Client: The target's only tryptophan lies in a largely helical site. What protein is this, and what are we starting from?

Consultant: It is the ribonucleoside-diphosphate reductase alpha chain/ribonucleoside-triphosphate reductase from Alkalibacterium, possibly just one domain. Every structure and outcome here is a prediction, with no binding measurements behind it.

Client: The target sequence is: MTGVGFKATKKTLRNLTDIRTNTTLLHSEYKPVPVEKRLENTKVVKMENGYAKIYVGDSKEGWVESLAEYLNLLTKVENEDIHTIKISYNSVRPEGERLKTFGGTASGPAPLQEMFAGIDNVLKNKVDPYLDPIETDDKGYGSVRPVHILDIGNLIGANVVVGGKRIF

The starting binder, a 67-residue minibinder, is: SREYTEEDELVFILAVIFLKRIGNGEKLSDEEVEEIKEMAEFAEKNGLEGIAAFLKAMLEYYEKLQQ

Structure prediction before any mutation:
Amino acid sequence: MTGVGFKATKKTLRNLTDIRTNTTLLHSEYKPVPVEKRLENTKVVKMENGYAKIYVGDSKEGWVESLAEYLNLLTKVENEDIHTIKISYNSVRPEGERLKTFGGTASGPAPLQEMFAGIDNVLKNKVDPYLDPIETDDKGYGSVRPVHILDIGNLIGANVVVGGKRIF
Amino acid sequence: SREYTEEDELVFILAVIFLKRIGNGEKLSDEEVEEIKEMAEFAEKNGLEGIAAFLKAMLEYYEKLQQ
């Protein structure tokens, strides 16, 4: 397989955006809800005093939504007042639960929690602080470079399938 | 440890960029949707199982938003 020509992709690459690096990421303690109360889709609740909470949905779409919403909280101007993001995994099915029909078992929320923690580390210059640090402006926006986006992409790829178990 | 080609790295980078654009509510062109499909196929053929699964899930999410 030769290198592929991602023609429209090169235009997209030039649309890199600044990402806030000054928010606190918190993970709620995992206390799984009953099956009938599990959210299928991710829900975001913006609270008073600059808090936002992401409730991860228990589905492929829900997991993608949780990451998309996390990035929205860090990139959209309307979210600049959010200083703390808390992620709840209580709707995510626990590790070992049978997946539908194929006999596989669920990974539980740990890989997703590790993915978000890893992304936060990239944004806080904890991955390679000496070579290409993100420089953060007075408003908290970091000048994210392709190497940082690559690190985020690798975390996504590494945490979707872990040890033969799937997040989704 | 695995050594990634330039094309592998571009797939990882573009997956994140497309996710951000989709989550921001952007509508993708037919060409861009096809490109995401090609990225997933490339990733699958090159043993990048996790990012291939992610790209497929992202496209399903996008298509659901268009309904």

What does Glu32Gln do in the binder's second helix?

Consultant: It is predicted to bind much more weakly. Glu32 only grazes target Ala8 and Thr12, yet the variant cannot be placed reliably on the target. Such light contacts do not explain the loss.

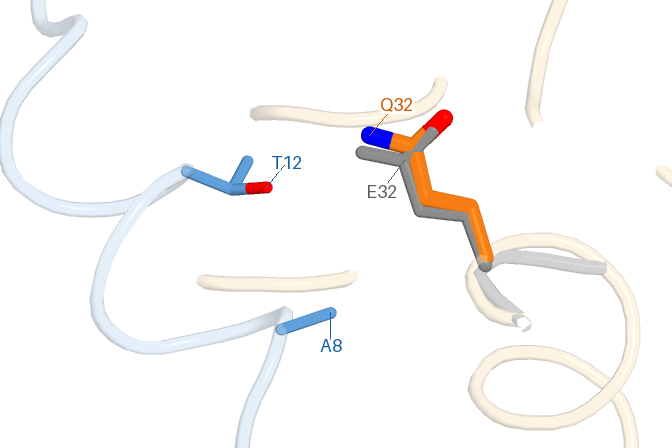
Glu32Gln, overlaid on the earlier pose near target Ala8 and Thr12, with the old side chain gray, the new one orange and target residues blue. Dashes in these pictures mark polar contacts in a single prediction; some don't hold up in repeat predictions, and the text doesn't count them.

Client: And Met58Leu, in the third helix?

Consultant: That is expected to help, and it is carried forward. Both side chains just brush target Val64, while binder Tyr4 gains a hydrogen bond to target Asn154. The less flexible leucine may steady the binder's fold.

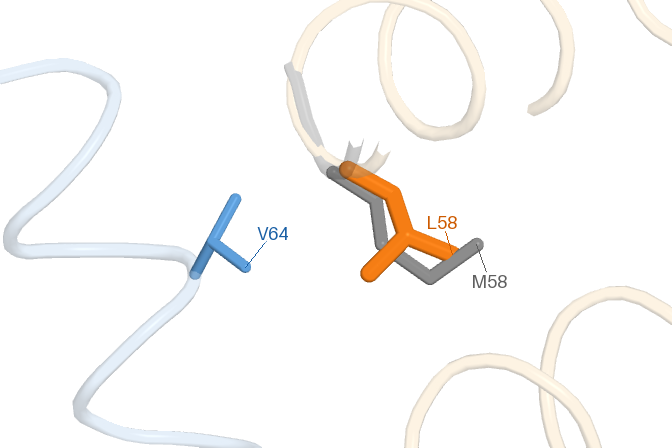
Met58Leu beside target Val64.

Client: What about Val16Ile, in the first helix?

Consultant: It is predicted to impair binding greatly. Valine rests against target Ile149 and Ile152, but isoleucine keeps only Ile149, and binder Ile51 leaves target Gly157. The extra carbon may disturb a close fit.

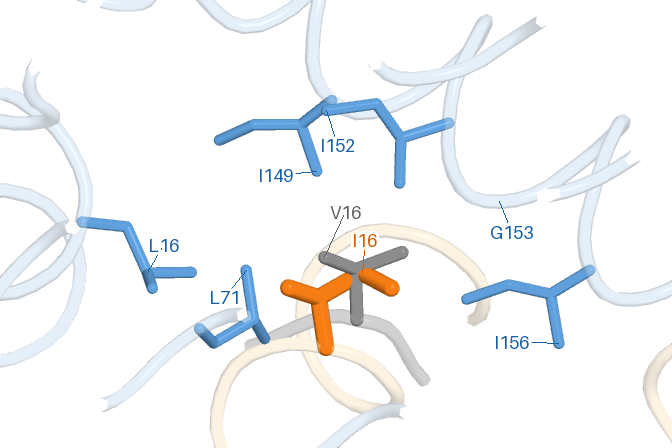
Val16Ile among target Ile149, Ile152 and their neighbors.

Client: How does Glu9Asp fare, earlier in that helix?

Consultant: It is predicted to bind much more tightly, and becomes the best design so far. Either acid lies against target Leu150. Elsewhere, the Tyr4 bond disappears, but binder Glu7 meets target Val4, and binder Asn24 hydrogen-bonds to target Asn72 and Thr75. Perhaps the shorter side chain lets the whole helix settle.

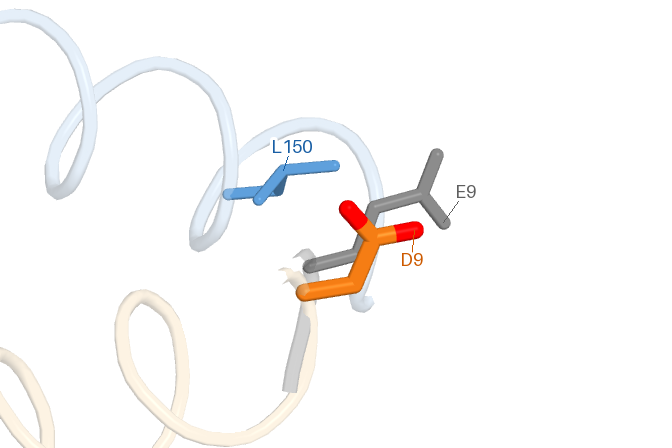
Glu9Asp next to target Leu150.

Client: And Asp9Lys at the same position?

Consultant: That is expected to hurt badly. Lysine still touches target Leu150, but binder Asn24 loses its hydrogen bonds. Taken with glutamate, this suggests a preference for a short side chain, and possibly for negative charge.

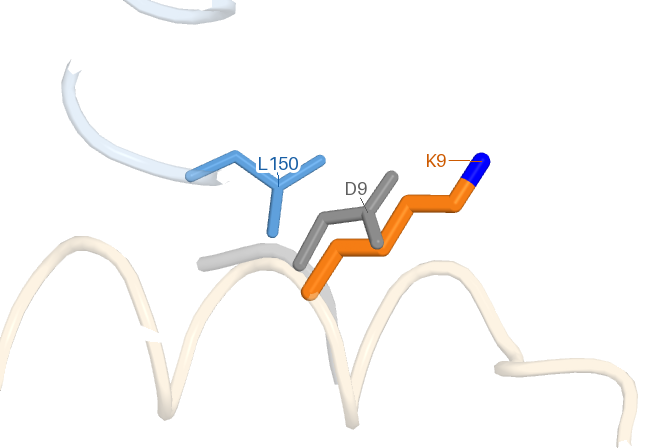
Asp9Lys next to target Leu150.

Client: What happens with Leu14Ile, also in the first helix?

Consultant: The design is predicted to bind more weakly. Leucine contacts target Phe6 and Thr12, whereas isoleucine trades Phe6 for Thr9. Binder Glu35 also loses Phe6 and its hydrogen bond to the backbone of target Lys7. Branching nearer the backbone may suit this end of the target less well.

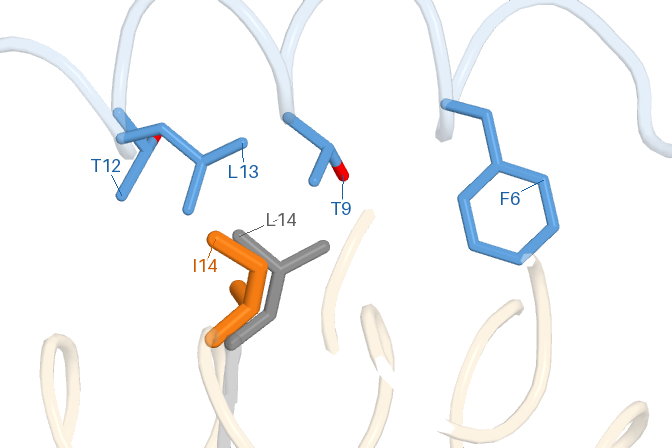
Leu14Ile with target Phe6, Thr9, Thr12 and Leu13.

Client: Suppose Leu19Phe comes together with Glu26Ala?

Consultant: The pair is predicted to impair binding severely, leaving no dependable binding arrangement. Leu19, in the first helix, nestles against target Leu67, Ala68 and Leu71, while Glu26 sits in a loop without lasting target contact. A ring could crowd that patch, but this design cannot separate the edits.

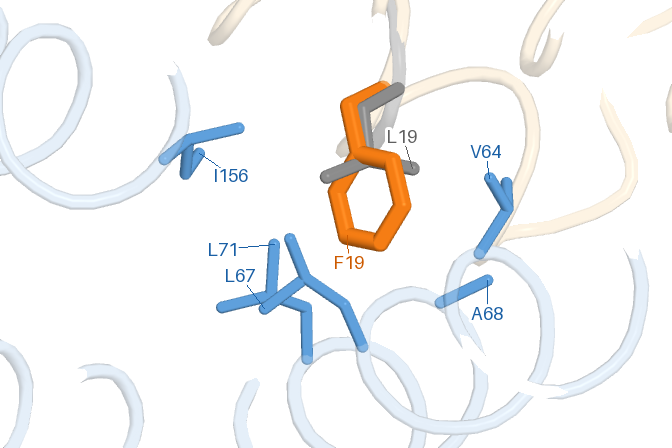
Leu19Phe near target Leu67, Ala68 and Leu71.

Client: What about Leu19Met alone?

Consultant: It is expected to hurt greatly, and again its placement is uncertain. Methionine is hydrophobic too, so the patch around target Leu67 and Leu71 seems to need leucine's branched shape as well.

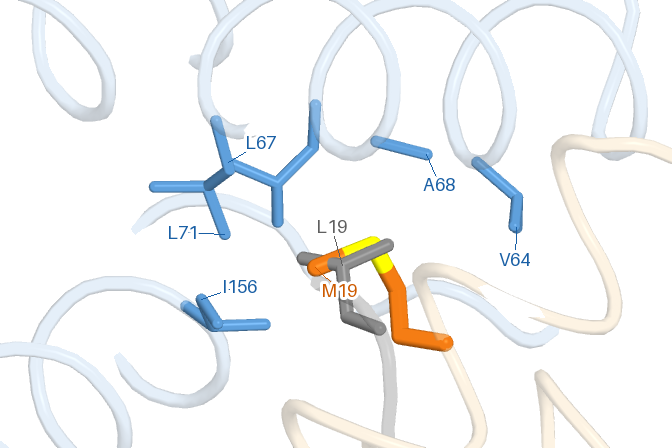
Leu19Met near target Leu67, Ala68 and Leu71.

Client: And Glu7Gly with Glu60Tyr?

Consultant: That design is predicted to bind far more weakly, with no trustworthy pose. In the best design so far, Glu7 touches target Gly3 and Val4 and hydrogen-bonds to the Val4 backbone. Glu60, in the third helix, forms a salt bridge with target Lys60. The edits remove both acids, and glycine can loosen a helix, so either could be responsible.

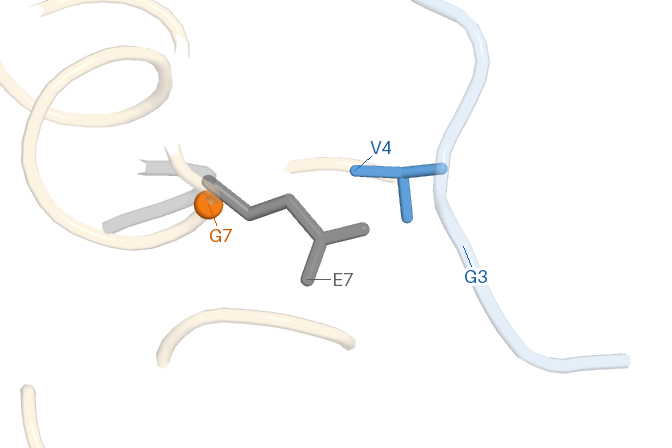
Glu7Gly, overlaid on the earlier pose near target Gly3 and Val4.

Client: How about Phe54Ile with Glu60Val, both in the third helix?

Consultant: Together they are expected to hurt badly, and no convincing complex emerges. Phe54 lies against target Leu67 and Ile156, a gap isoleucine may not span, while valine cannot pair with target Lys60. Their shares of the loss are unknown.

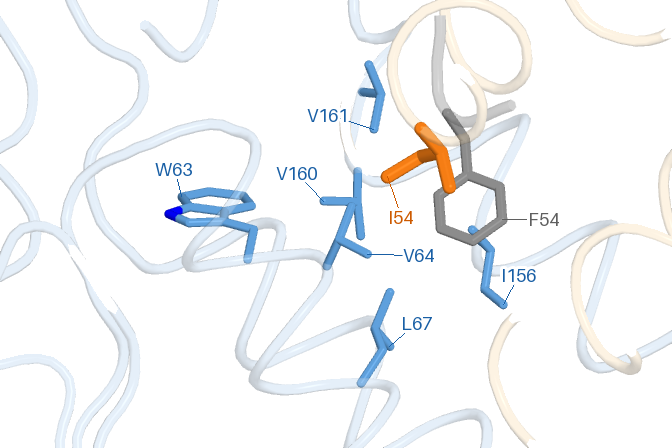
Phe54Ile near target Trp63, Leu67 and Ile156.

Client: What does Val16Ile do now that Asp9 is present?

Consultant: It is again predicted to bind much more weakly. This time isoleucine keeps target Ile149 and Ile152 and adds Gly153 and Ile156, but binder Asn24 loses its hydrogen bonds. Touching more residues need not mean fitting better, and both results suggest a space sized for valine.

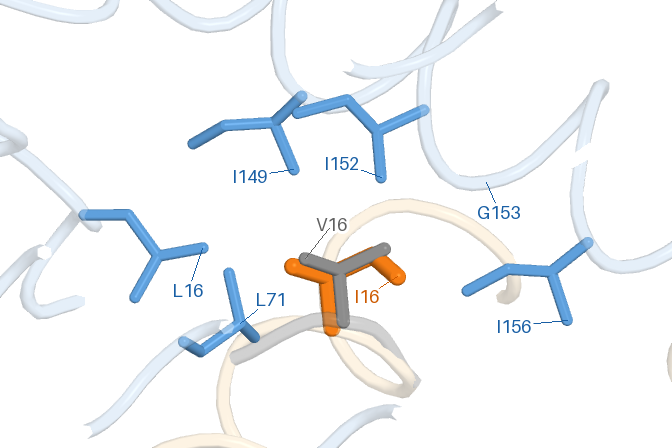
Val16Ile with target Ile149, Ile152, Gly153 and Ile156.

Client: And Phe12Leu with Glu35Leu?

Consultant: These are predicted to impair binding. Leu12, in the first helix, keeps the ring's partners, target Leu150, Gly153 and Asn154, though it offers less surface. Leu35, in the second, gives up glutamate's contacts with target Phe6 and Ala8 and its hydrogen bond to the Lys7 backbone. Either change could matter.

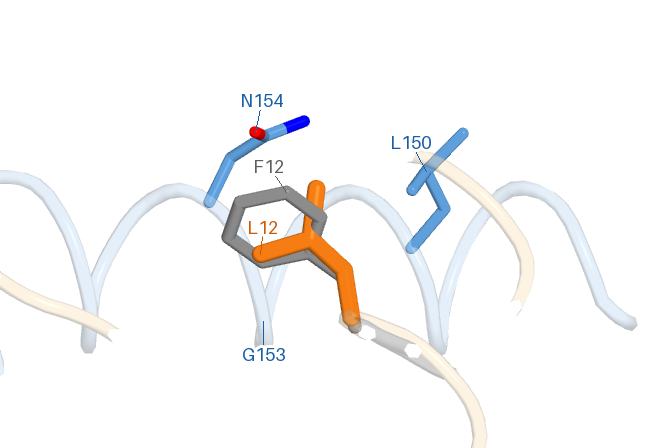
Phe12Leu against target Leu150, Gly153 and Asn154.

Client: What about Lys20Gln, late in the first helix?

Consultant: Predicted binding is about unchanged, so lysine stays. It leans on target Thr75, whereas glutamine only skims Leu16, Thr17 and Thr75, suggesting the positive charge adds little. Binder Asn24 loses its hydrogen bonds here too, so that loss alone cannot explain the other outcomes.

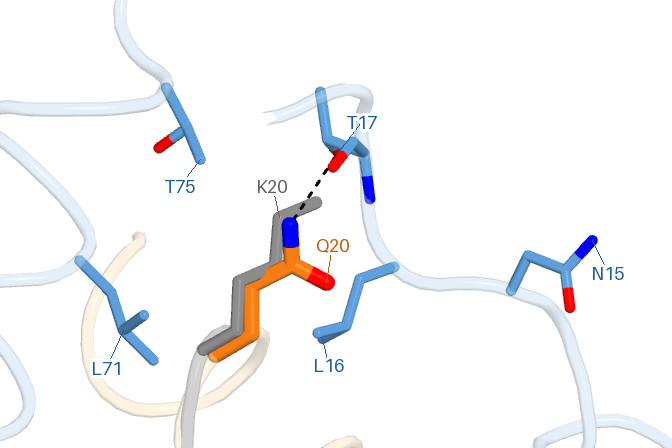
Lys20Gln near target Leu16, Thr17 and Thr75.

Client: And Phe54Tyr?

Consultant: It is expected to hurt a great deal. The ring still meets target Leu67 and Ile156, but the added hydroxyl probably suits these nonpolar neighbors poorly. Binder Glu60 also ends up near target Glu61, where like charges may repel.

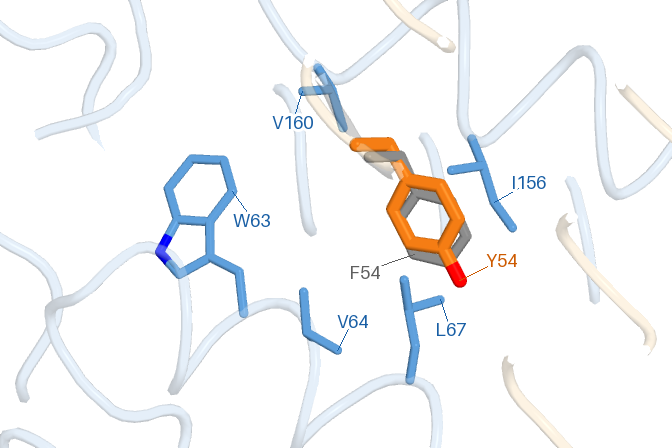
Phe54Tyr near target Trp63, Leu67 and Ile156.

Client: How do Arg21Lys and Tyr61Trp fare together?

Consultant: The design is predicted to bind much more weakly. Arg21, in the first helix, hydrogen-bonds to target Thr12 and touches Asn15, while the shorter lysine holds neither. In the third helix, tryptophan keeps tyrosine's contacts with target Val64 and Glu65 but exchanges Glu61 for Ala68. Lost reach or added bulk could each contribute.

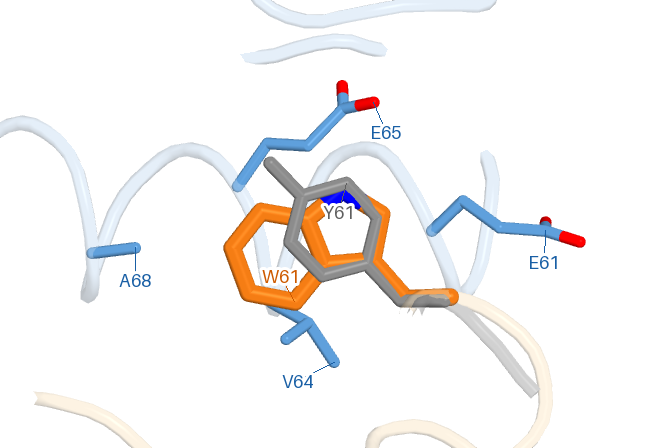
Tyr61Trp with target Glu61, Val64, Glu65 and Ala68.

Client: And Lys20Ile with Ala53Glu?

Consultant: This pair is predicted to improve binding, and both edits are kept. Position 20 shifts from target Thr75 to Leu71, a natural hydrophobic partner for isoleucine. In the third helix, Ala53 hardly reaches target Val160, whereas glutamate rests against it, presumably through its nonpolar stem. Neither edit can be credited alone.

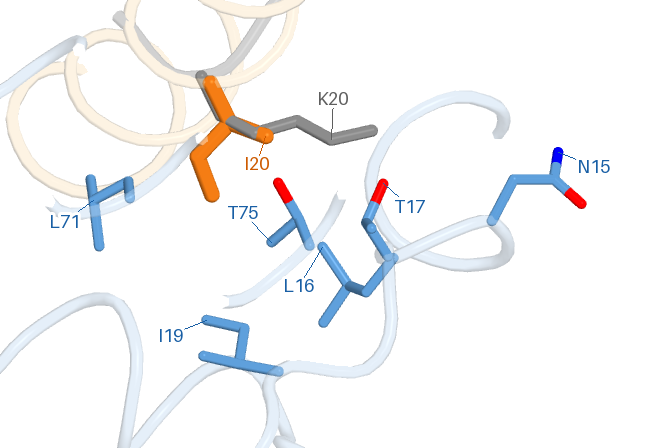
Lys20Ile near target Leu71 and Thr75.

Client: What about Asn24Asp with Phe54Leu?

Consultant: They are predicted to impair binding sharply. Asp24 still touches target Lys76 but loses the hydrogen bonds to Asn72 and Thr75, perhaps because aspartate lacks asparagine's donor group. Leu54 keeps target Trp63 and Ile156 but falls short of Leu67. Both losses are plausible causes.

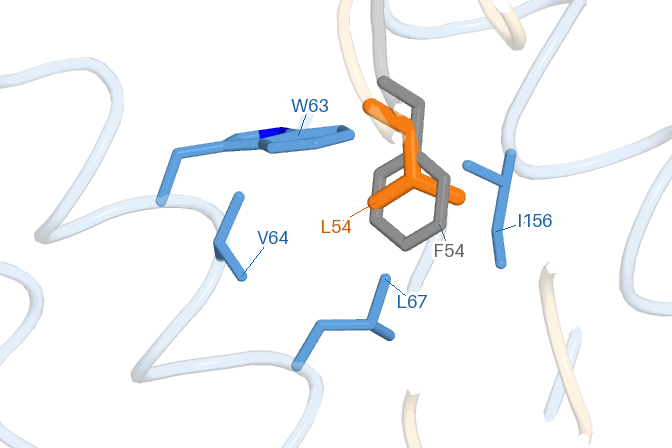
Phe54Leu with target Trp63, Leu67 and Ile156.

Client: And Leu19Phe by itself, on the best design so far?

Consultant: It is expected to hurt. The ring keeps target Leu67, Ala68 and Leu71 and adds Val64, but binder Asn24 loses its bond to target Asn72, and binder Ile51 leaves target Gly157. The larger side chain may nudge the binder out of position.

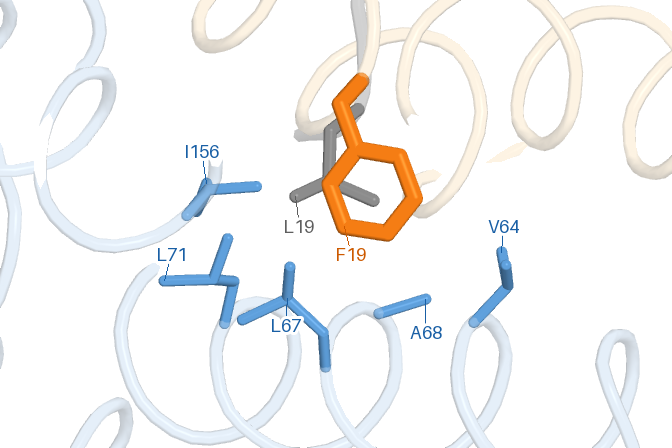
Leu19Phe with target Val64, Leu67, Ala68 and Leu71.

Client: Which design is best overall?

Consultant: The one combining Glu9Asp, Lys20Ile, Ala53Glu and Met58Leu. It is predicted to bind much more tightly than the start, and its interface is modelled with confidence.

Its sequence is: SREYTEEDDLVFILAVIFLIRIGNGEKLSDEEVEEIKEMAEFAEKNGLEGIAEFLKALLEYYEKLQQ

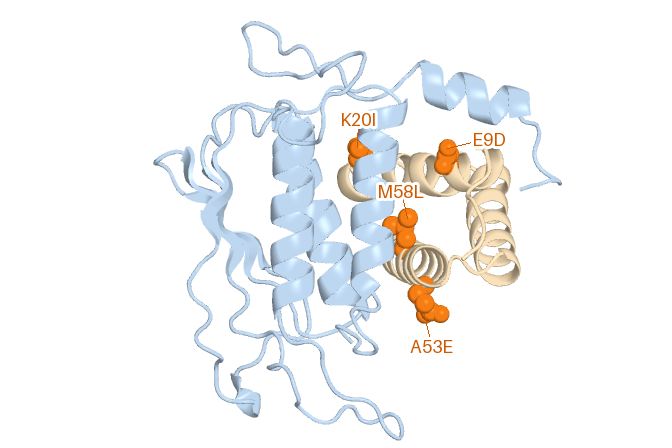
The final complex, with the target pale blue, the binder pale orange and side chains that differ from the start as orange spheres.

Client: So what does this target want from a binder?

Consultant: The predictions favor closely fitted hydrophobic side chains on the first and third helices. Binder Phe12, Ile13 and Val16 cover the target helix bearing Ile149, Leu150 and Ile152. Binder Leu19 meets target Leu67, Ala68 and Leu71, Phe54 spans target Trp63, Leu67 and Ile156, and Leu14 lies against target Thr9 and Thr12.

Around that core, they favor a short acid at binder position 9, leucine at 58 and glutamate retained at 32. Isoleucine at 20 and glutamate at 53 are supported only as a pair. Binder Asn24 and Glu35 supply hydrogen bonds, though neither is edited alone.

The predictions argue against extra bulk at binder position 16, methionine or phenylalanine at 19, isoleucine at 14, lysine at 9 and a hydroxyl on the ring at 54. Even swaps between similar side chains can be costly here, so match shape as carefully as chemistry.